# A minibinder at the sheet edge of a tetraphosphatase

An arginine projects from a helix beside an exposed β-strand, setting a positive charge next to a patch of hydrophobic side chains. The site belongs to the target, bis(5'-nucleosyl)-tetraphosphatase [asymmetrical] from Candidatus Yonathbacteria. All structures and effects described here are computed predictions, and no binding has been measured.

Target sequence: MLYSLMTRDEQSYGIIPLFRSGGQCMHLLIQHKKGHWSFPKGHPKEGESSFDTALRELHEETGINACTILPGVSFSDTYTFTDEGGDVINKTVTYYLGAVHDPRVEVDDPSTEKAEWLDAESAQKTASYESDKRIIESVQKYLHSQNLIKPPEEMV

Starting binder, 91 residues: MRVRLYRFTLPDEDGQRVLYDIVVYYYDGEDYTEYDFGSNYRRNLDTGEEVPLKPENLTEREKRLLRLMFELAKDGVPPEEIVRRVREASQ

Predicted complex (target, then binder):
């Protein structure tokens, strides 16, 4: 009996949450029960848009309901891996920036250990994957280009 | 602006696994999309050697594959399909 290798595409959507605190822009990372840290994300359900998926996953994993997606920008990570069955998966994770004004977090999801608001430097160090670190760098570049991250004295 | 990270592994001529890590910035205009590359590199996963992807150190295959990626992105091809086509073109 010959085993066939199959190739398929997978997509996940998530929010890179943004909260302004003391002249800094904070990001929210979650720690999975498996130990790794990443942004909130997950697979779409029947009838969901990419925005619906991203907002639902944010809520499920962190309890955050009030989030405004910033228009005109997105960040994706496309990579390939082989699953346990030998199938080749081409996966894209797409993130949107989400402005959050109420930073309160309630972790009640069975696969999530905790969630932490972190400044950009701490988020860089805490994120488990190099790709997420590069995404944080690109987010910081974008926010700076939009004059959304400034020293406190410049904001007066 | 759309920022896309592409990460995929291809065998080289010796069968060693080479990871490509490519960042593309897309700037959309009314009638066009302009592209800019971020810091790009290849890493030989079997030796650990990492090399920045610059014109002077691209192989002929790498030049063709990067051109293919750019043309597909210009034509609106989704990123996962781009990776699939790059792998197929490398075989």
């Amino acid at each position: 009996m010959l085993y066939s290798l199959m190739t398929r595409d997978e997509q996940s959507y998530g929010i890179i949450p943004l909260f302004r605190s003391g002249g800094q822009c904070m990001h929210l990372l979650i720690q999975h029960k498996k130990g790794h840290w990443s942004f909130p994300k997950g697979h779409p359900k029947e009838g969901e848009s990419s925005f619906d998926t991203a907002l639902r996953e944010l809520h499920e994993e962190t309890g955050i309901n009030a989030c405004t997606i910033l228009p005109g920008v997105s960040f994706s990570d496309t990579y390939t891996f082989t699953d346990e069955g030998g199938d080749v998966i081409n996966k894209t994770v797409t993130y949107y920036l989400g402005a959050v004004h109420d930073p309160r977090v309630e972790v009640d999801d069975p696969s999530t250990e905790k969630a932490e608001w972190l400044d950009a430097e701490s988020a860089q160090k805490t994120a488990s994957y190099e790709s997420d670190k590069r995404i944080i760098e690109s987010v910081q570049k974008y926010l700076h280009s939009q004059n959304l991250i400034k020293p406190p004295e410049e904001m007066v | 602006m759309r920022v896309r990270l592409y990460r995929f592994t291809l065998p080289d001529e010796d069968g060693q696994r080479v990871l490509y890590d490519i960042v593309v910035y897309y700037y959309d205009g009314e009638d066009y999309t302009e592209y800019d590359f971020g810091s790009n590199y290849r890493r030989n996963l079997d030796t650990g050697e990492e090399v920045p992807l610059k014109p002077e150190n691209l192989t002929e295959r790498e030049k063709r594959l990067l051109r293919l990626m750019f043309e597909l992105a210009k034509d609106g091809v989704p990123p996962e399909e781009i990776v699939r086509r790059v792998r197929e073109a490398s075989q």

The binder's first strand pairs with target residues Gly72 to Thr78 through backbone hydrogen bonds from Met1, Val3, Leu5 and Arg7. Its second strand faces the target helix, where binder Asp21 forms a salt bridge with that arginine, Arg134. The binder's second helix lies against the target's sheet near Asp9. Each mutant is made from, and compared with, the current lead, initially the starting binder. Changes always refer to binder residues.

## The paired strand and its surroundings

What happens when p.Met1Asn and p.Leu5Asn are combined? The mutant ranks far lower. In the current lead, Met1 rests against target Tyr142, and Leu5 against target Asp77, Ser131 and Ile135. Short, polar asparagines probably suit these partly hydrophobic surfaces poorly, but no reliable binding arrangement emerges, and their effects cannot be separated.

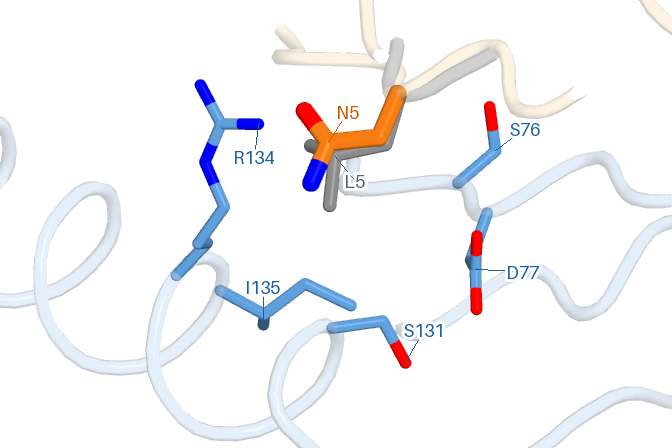
The p.Leu5Asn change, overlaid on the earlier pose near target Ser76, Asp77, Ser131, Arg134 and Ile135, with the old side chain gray, the new one orange and target residues blue. Throughout, dashed lines are the polar contacts of just the one model drawn; the discussion ignores those that don't recur across predictions.

How does p.Ile22Leu, in the second strand, fare? It is predicted to strengthen binding and becomes the current lead. Ile22 has no consistent target contact, and Leu22 only grazes target Arg134, while binder Pro79 gains a contact with target Thr92. The direct contacts explain little, so the benefit may come from how the binder settles as a whole.

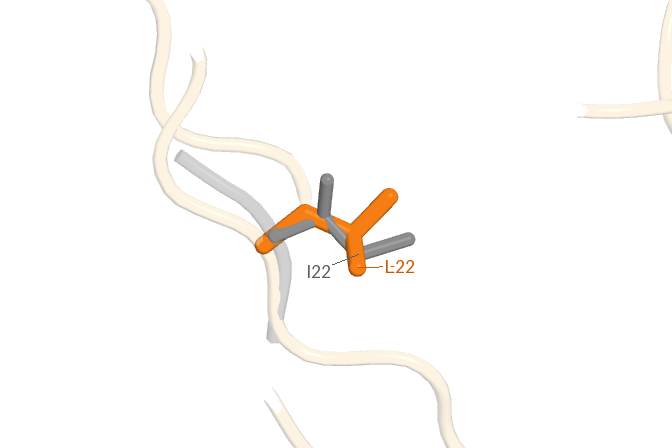
The p.Ile22Leu change, with no target residue near enough to draw.

What do p.Met1Ile and p.Glu80His do together? They are predicted to weaken binding. Ile1 keeps methionine's backbone bonds and its contacts with target Val73 and Tyr142. In the second helix, His80 replaces an acid uncomfortably close to target Asp9 and hydrogen-bonds to Asp9 and Gln11. However, glutamate's bond to target Thr92 disappears, as does one between binder Arg87 and target Thr80. These losses may outweigh the relief of repulsion, though neither change is tested alone.

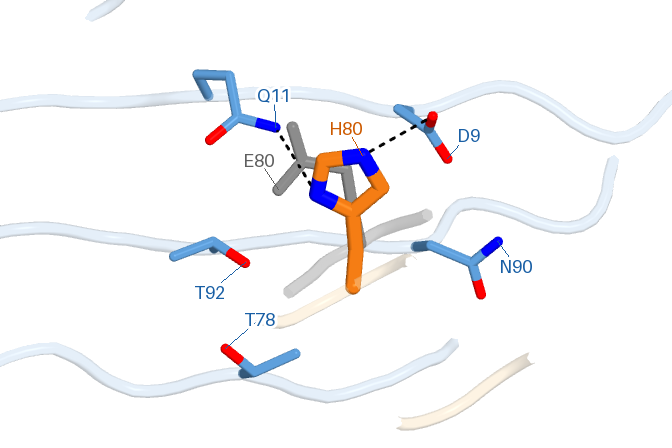
The p.Glu80His change among target Asp9, Gln11, Thr78, Asn90 and Thr92.

What follows from p.Met1Thr, p.Ser39Trp and p.Arg84Lys? The predicted effect is strongly negative. The changes affect Met1's hydrophobic contacts, a loop whose Ser39 backbone bonds to target Arg134, and Arg84's salt bridge with target Asp9. Threonine is smaller, tryptophan far bulkier and lysine less versatile in hydrogen bonding, but without a dependable pose the cause stays open.

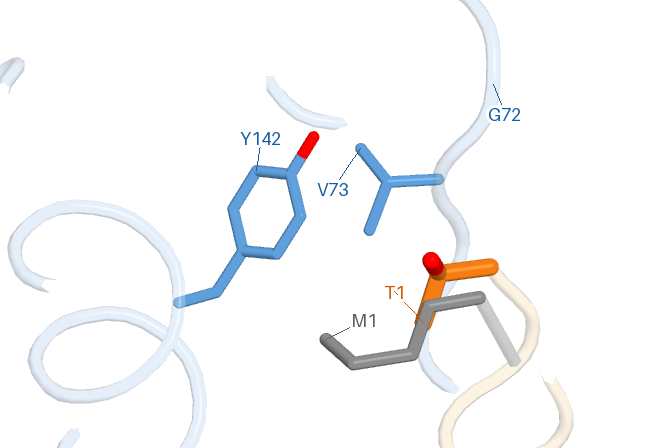
The p.Met1Thr change beside target Gly72, Val73 and Tyr142.

What is the effect of p.Asp21Ala in the second strand? The ranking is essentially unchanged, and the current lead stays. Aspartate's salt bridge with target Arg134 gives way to a faint alanine contact. This bridge apparently contributes little, perhaps because exposed charges are already well solvated by water.

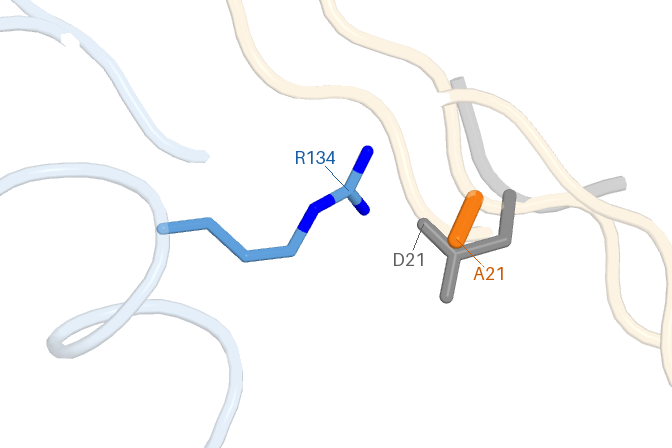
The p.Asp21Ala change next to target Arg134.

How does the first strand respond to p.Val3Pro, p.Leu5Tyr and p.Tyr6Val? The mutant is computed to be highly unfavorable, and its position on the target is uncertain. Val3 normally pairs with target Ser74 and Ser76, and proline lacks the backbone NH needed for full pairing. Tyr5 may also crowd leucine's place against target Ile135, while Val6 replaces a ring that rests on target Thr78. Any of these could contribute.

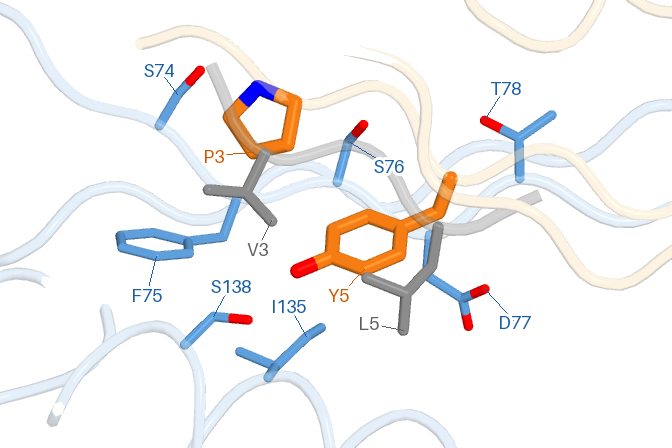
The p.Leu5Tyr and p.Val3Pro changes, overlaid on the earlier pose along target Ser74 to Thr78, Ile135 and Ser138.

Where does p.Tyr6Trp place the design? It ranks lower. Both rings lie against target Thr78, so the larger one finds no new partner, and the bond from binder Arg87 to target Thr80 is lost. The extra bulk may shift nearby packing, although the contacts give no clear explanation.

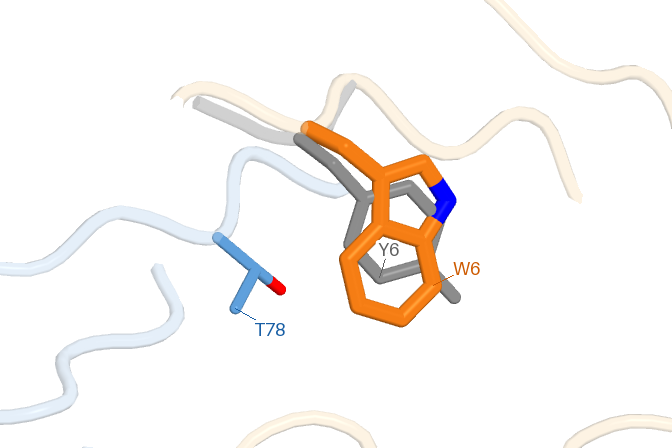
The p.Tyr6Trp change beside target Thr78.

What does p.Arg7Lys do in the same strand? It is predicted to destabilize the complex. Lys7 keeps the backbone pairing with target Thr78 but loses arginine's salt bridge with Asp77 and its contact with Tyr79. Elsewhere, binder Asn40 gains a bond to target Arg134, binder Asp36 approaches the like-charged target Glu137, and binder Arg87 releases target Thr80. Arginine's reach and flat guanidinium group seem to matter beyond charge alone.

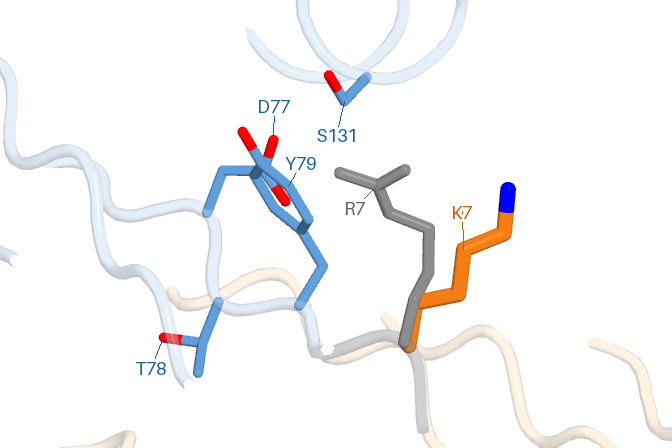
The p.Arg7Lys change with target Asp77, Thr78, Tyr79 and Ser131.

What comes of p.Arg2Leu, p.Arg4Tyr and p.Glu80Gln? The predicted effect is negative, and the binder docks differently. The arginines originally brush target Ser74 and Ser76, whereas Leu2 lies near target Cys67 and Thr68, and Tyr4 rests on Ala66. Gln80 leaves the Asp9 region for the fringe of target Asn65 and Arg104. Added hydrophobic surface may encourage this alternative, but no single change can be blamed.

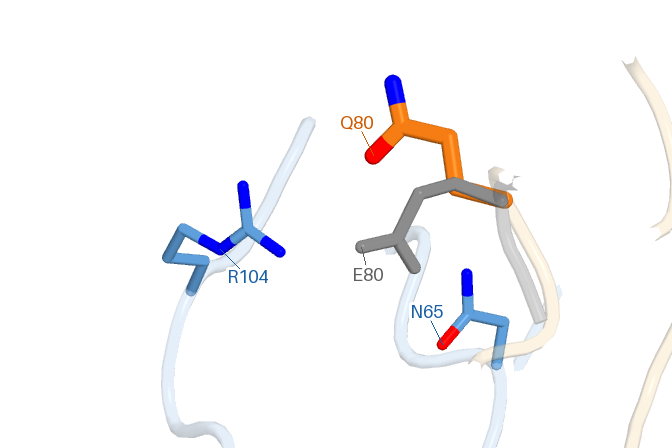
The p.Glu80Gln change near target Asn65 and Arg104, with the old binder overlaid on the new pose.

How does p.Met1Leu compare? The predicted effect is neutral, and Met1 stays. Leucine preserves the backbone bonds to target Gly72 and Ser74 and the packing against Val73 and Tyr142. A hydrophobic side chain of similar size appears sufficient here, with no need for sulfur.

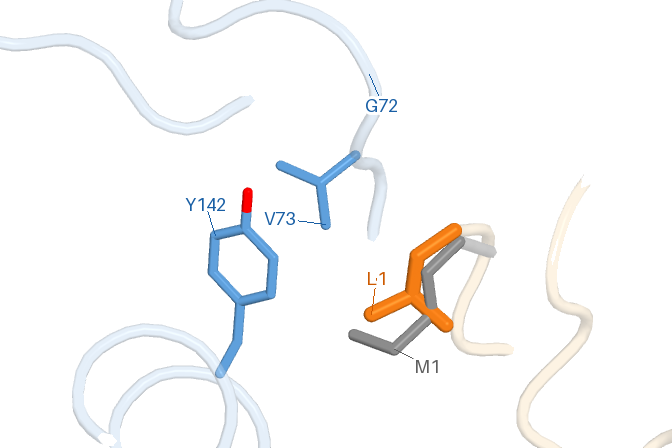
The p.Met1Leu change against target Gly72, Val73 and Tyr142.

## The face toward the target helix

What happens with p.Val23Glu and p.Gln91Arg? The pair is predicted to stabilize the complex, and both enter the current lead. In the second strand, Val23 only skims target Arg134 and Ser138, whereas the longer, acidic Glu23 forms a salt bridge with Arg134. Terminal residue 91 has no lasting target contact in either form, and binder Pro79 loses touch with target Thr78. The bridge is the likelier source of the gain, although it is not tested separately.

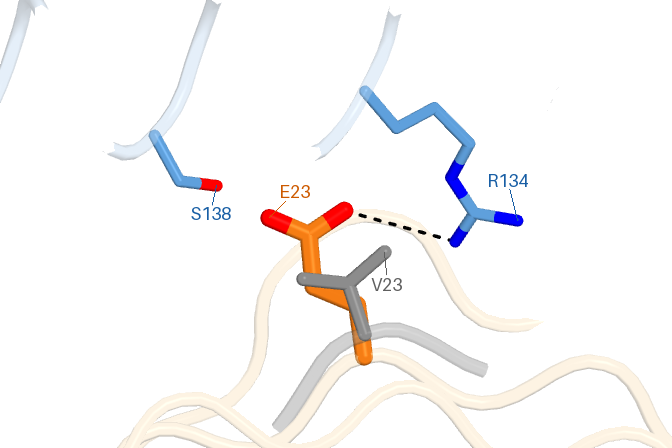
The p.Val23Glu change facing target Arg134 and Ser138.

## The first strand and second helix

What is the result of p.Arg2Asp, p.Val3Met and p.Glu80Ala? The mutant ranks about level with the current lead and is not adopted. Asp2 turns a marginal contact with target Ser74 into a hydrogen bond. Met3 keeps valine's contacts and also reaches target Ile135. Ala80 removes the repulsion with target Asp9 but gives up bonds to Gln11 and Thr92, while binder Tyr6 and Pro79 regain contact with target Thr78. Gains and losses may cancel.

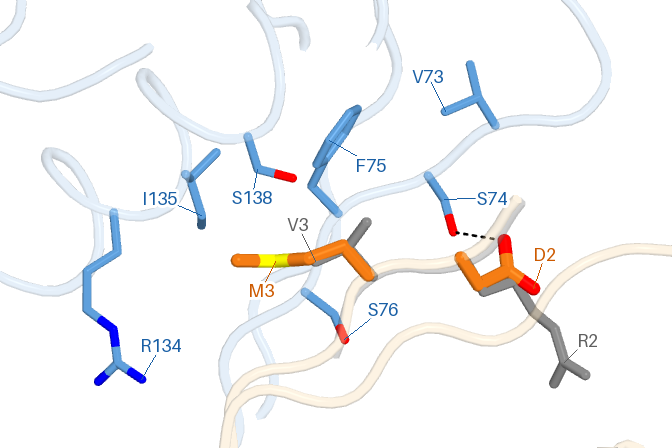
The p.Val3Met and p.Arg2Asp changes near target Val73 to Ser76, Arg134, Ile135 and Ser138.

What does p.Arg2Asp do alone? It is predicted to weaken binding sharply. Asp2 again bonds to target Ser74, and binder Glu23 gains a bond to target Ser138. Yet binder Met1 loses its packing on target Val73 and Phe75, and binder Glu80 parts from target Asn90. The charge reversal may unsettle the strand's tip, costing more than the new bonds return.

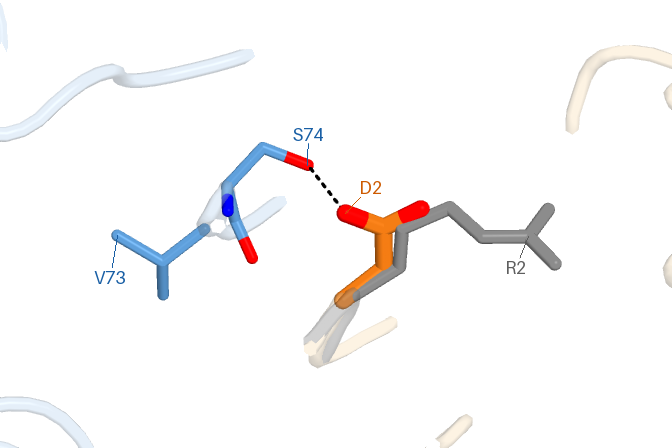
The p.Arg2Asp change beside target Val73 and Ser74.

How do p.Met1Gly, p.Arg2Asp and p.Glu80Ala perform together? This mutant ranks much lower. Gly1 keeps its backbone bonds but has no side chain to cover target Val73, Phe75 and Tyr142. Asp2 bonds to target Ser74, and Ala80 touches only target Asp9. Contacts gained with target Thr78 and Ser138 do not compensate. The lost hydrophobic packing plausibly hurts, but p.Arg2Asp fares badly even without it.

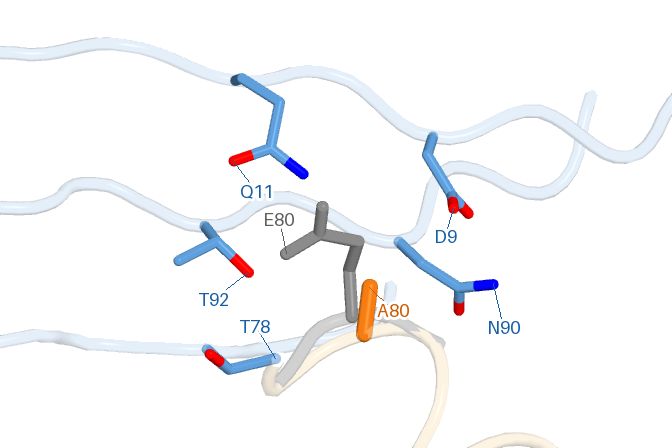
The p.Glu80Ala change among target Asp9, Gln11, Thr78, Asn90 and Thr92.

What about p.Val3Met by itself? It is computed to be strongly unfavorable. Val3 pairs with target Ser74 and Ser76 and touches Phe75 and Ser138, but Met3 ends up elsewhere, against target Phe19 and Trp117, with backbone bonding to the latter. Binder Met1 also loses target Val73. Since methionine fits the original site in an earlier combination, its effect seems to depend on the rest of the binder.

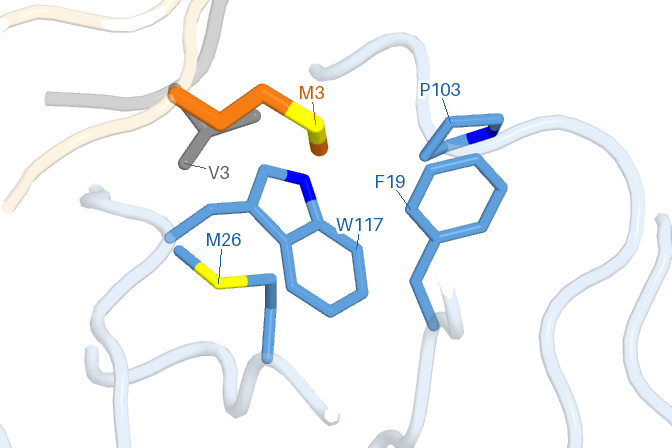
The p.Val3Met change near target Phe19, Met26, Pro103 and Trp117, with the old binder overlaid on the new pose.

What happens when p.Val3Met, p.Glu80Ala and p.Arg87Gln are combined? The mutant is predicted to strengthen binding and becomes the current lead. Met3 keeps the original strand pairing and adds target Ile135 to its contacts with Phe75 and Ser138. Ala80 sits against target Asp9 and Asn90 without repulsion, its backbone bonding to Thr92. Gln87 bonds to target Asn90 where arginine reached Thr80, and binder Val83 and Arg84 gain packing on target Asn90 and Thr7, respectively. A closer-fitting helix may hold the strand where methionine is useful, but the credit belongs to the combination.

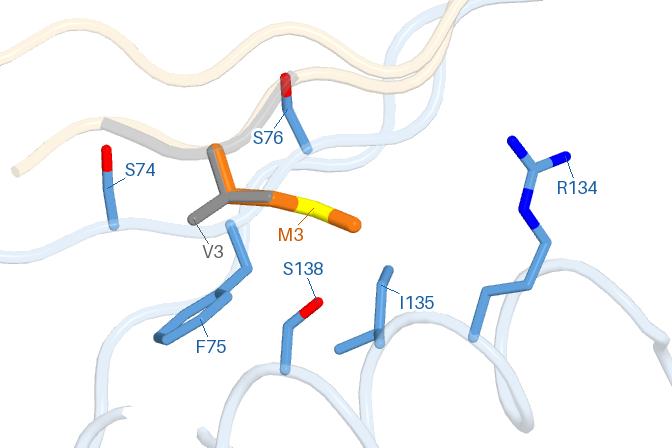
The p.Val3Met change with target Ser74, Phe75, Ser76, Arg134, Ile135 and Ser138.

## The whole interface

That mutant is the best design overall. It carries p.Val3Met, p.Ile22Leu, p.Val23Glu, p.Glu80Ala, p.Arg87Gln and p.Gln91Arg, ranks far above the starting binder and has a confidently predicted interface.

Final sequence: MRMRLYRFTLPDEDGQRVLYDLEVYYYDGEDYTEYDFGSNYRRNLDTGEEVPLKPENLTEREKRLLRLMFELAKDGVPPAEIVRRVQEASR

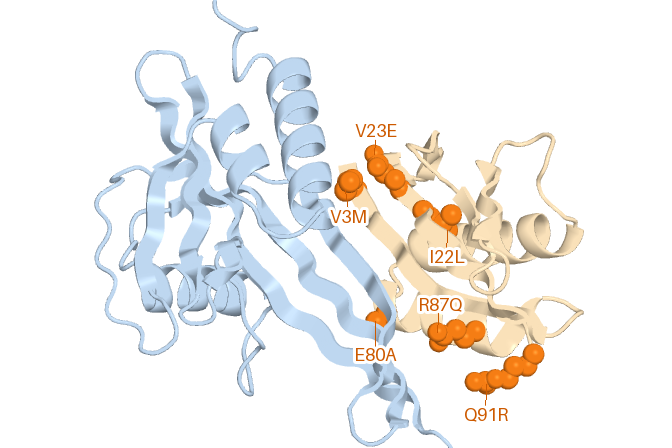
The final complex, with the target pale blue, the binder pale orange and side chains that differ from the start as orange spheres.

The predictions favor a binder strand that pairs along target Gly72 to Thr80, with hydrophobic side chains at positions 1, 3 and 5 covering target Val73, Phe75, Ile135 and Tyr142. Methionine or leucine suits position 1, and leucine is retained at 5. Position 3 takes valine, or methionine when accompanied by changes in the second helix. Position 7 favors arginine, facing target Asp77 and Tyr79.

In the second strand, the preferred design has Leu22, Glu23 facing target Arg134, and Tyr25 bonded to target Ser138, while Asp21 appears dispensable. In the second helix, small, uncharged Ala80 and polar Gln87 are favored together with Met3, and Arg84 keeps its bridge to target Asp9.

The predictions argue against lysine at 7, tryptophan at 6, and either Asp2 or Met3 introduced alone. Proline in the paired strand and small or polar residues at 1 and 5 also look risky, though that evidence comes only from combined changes.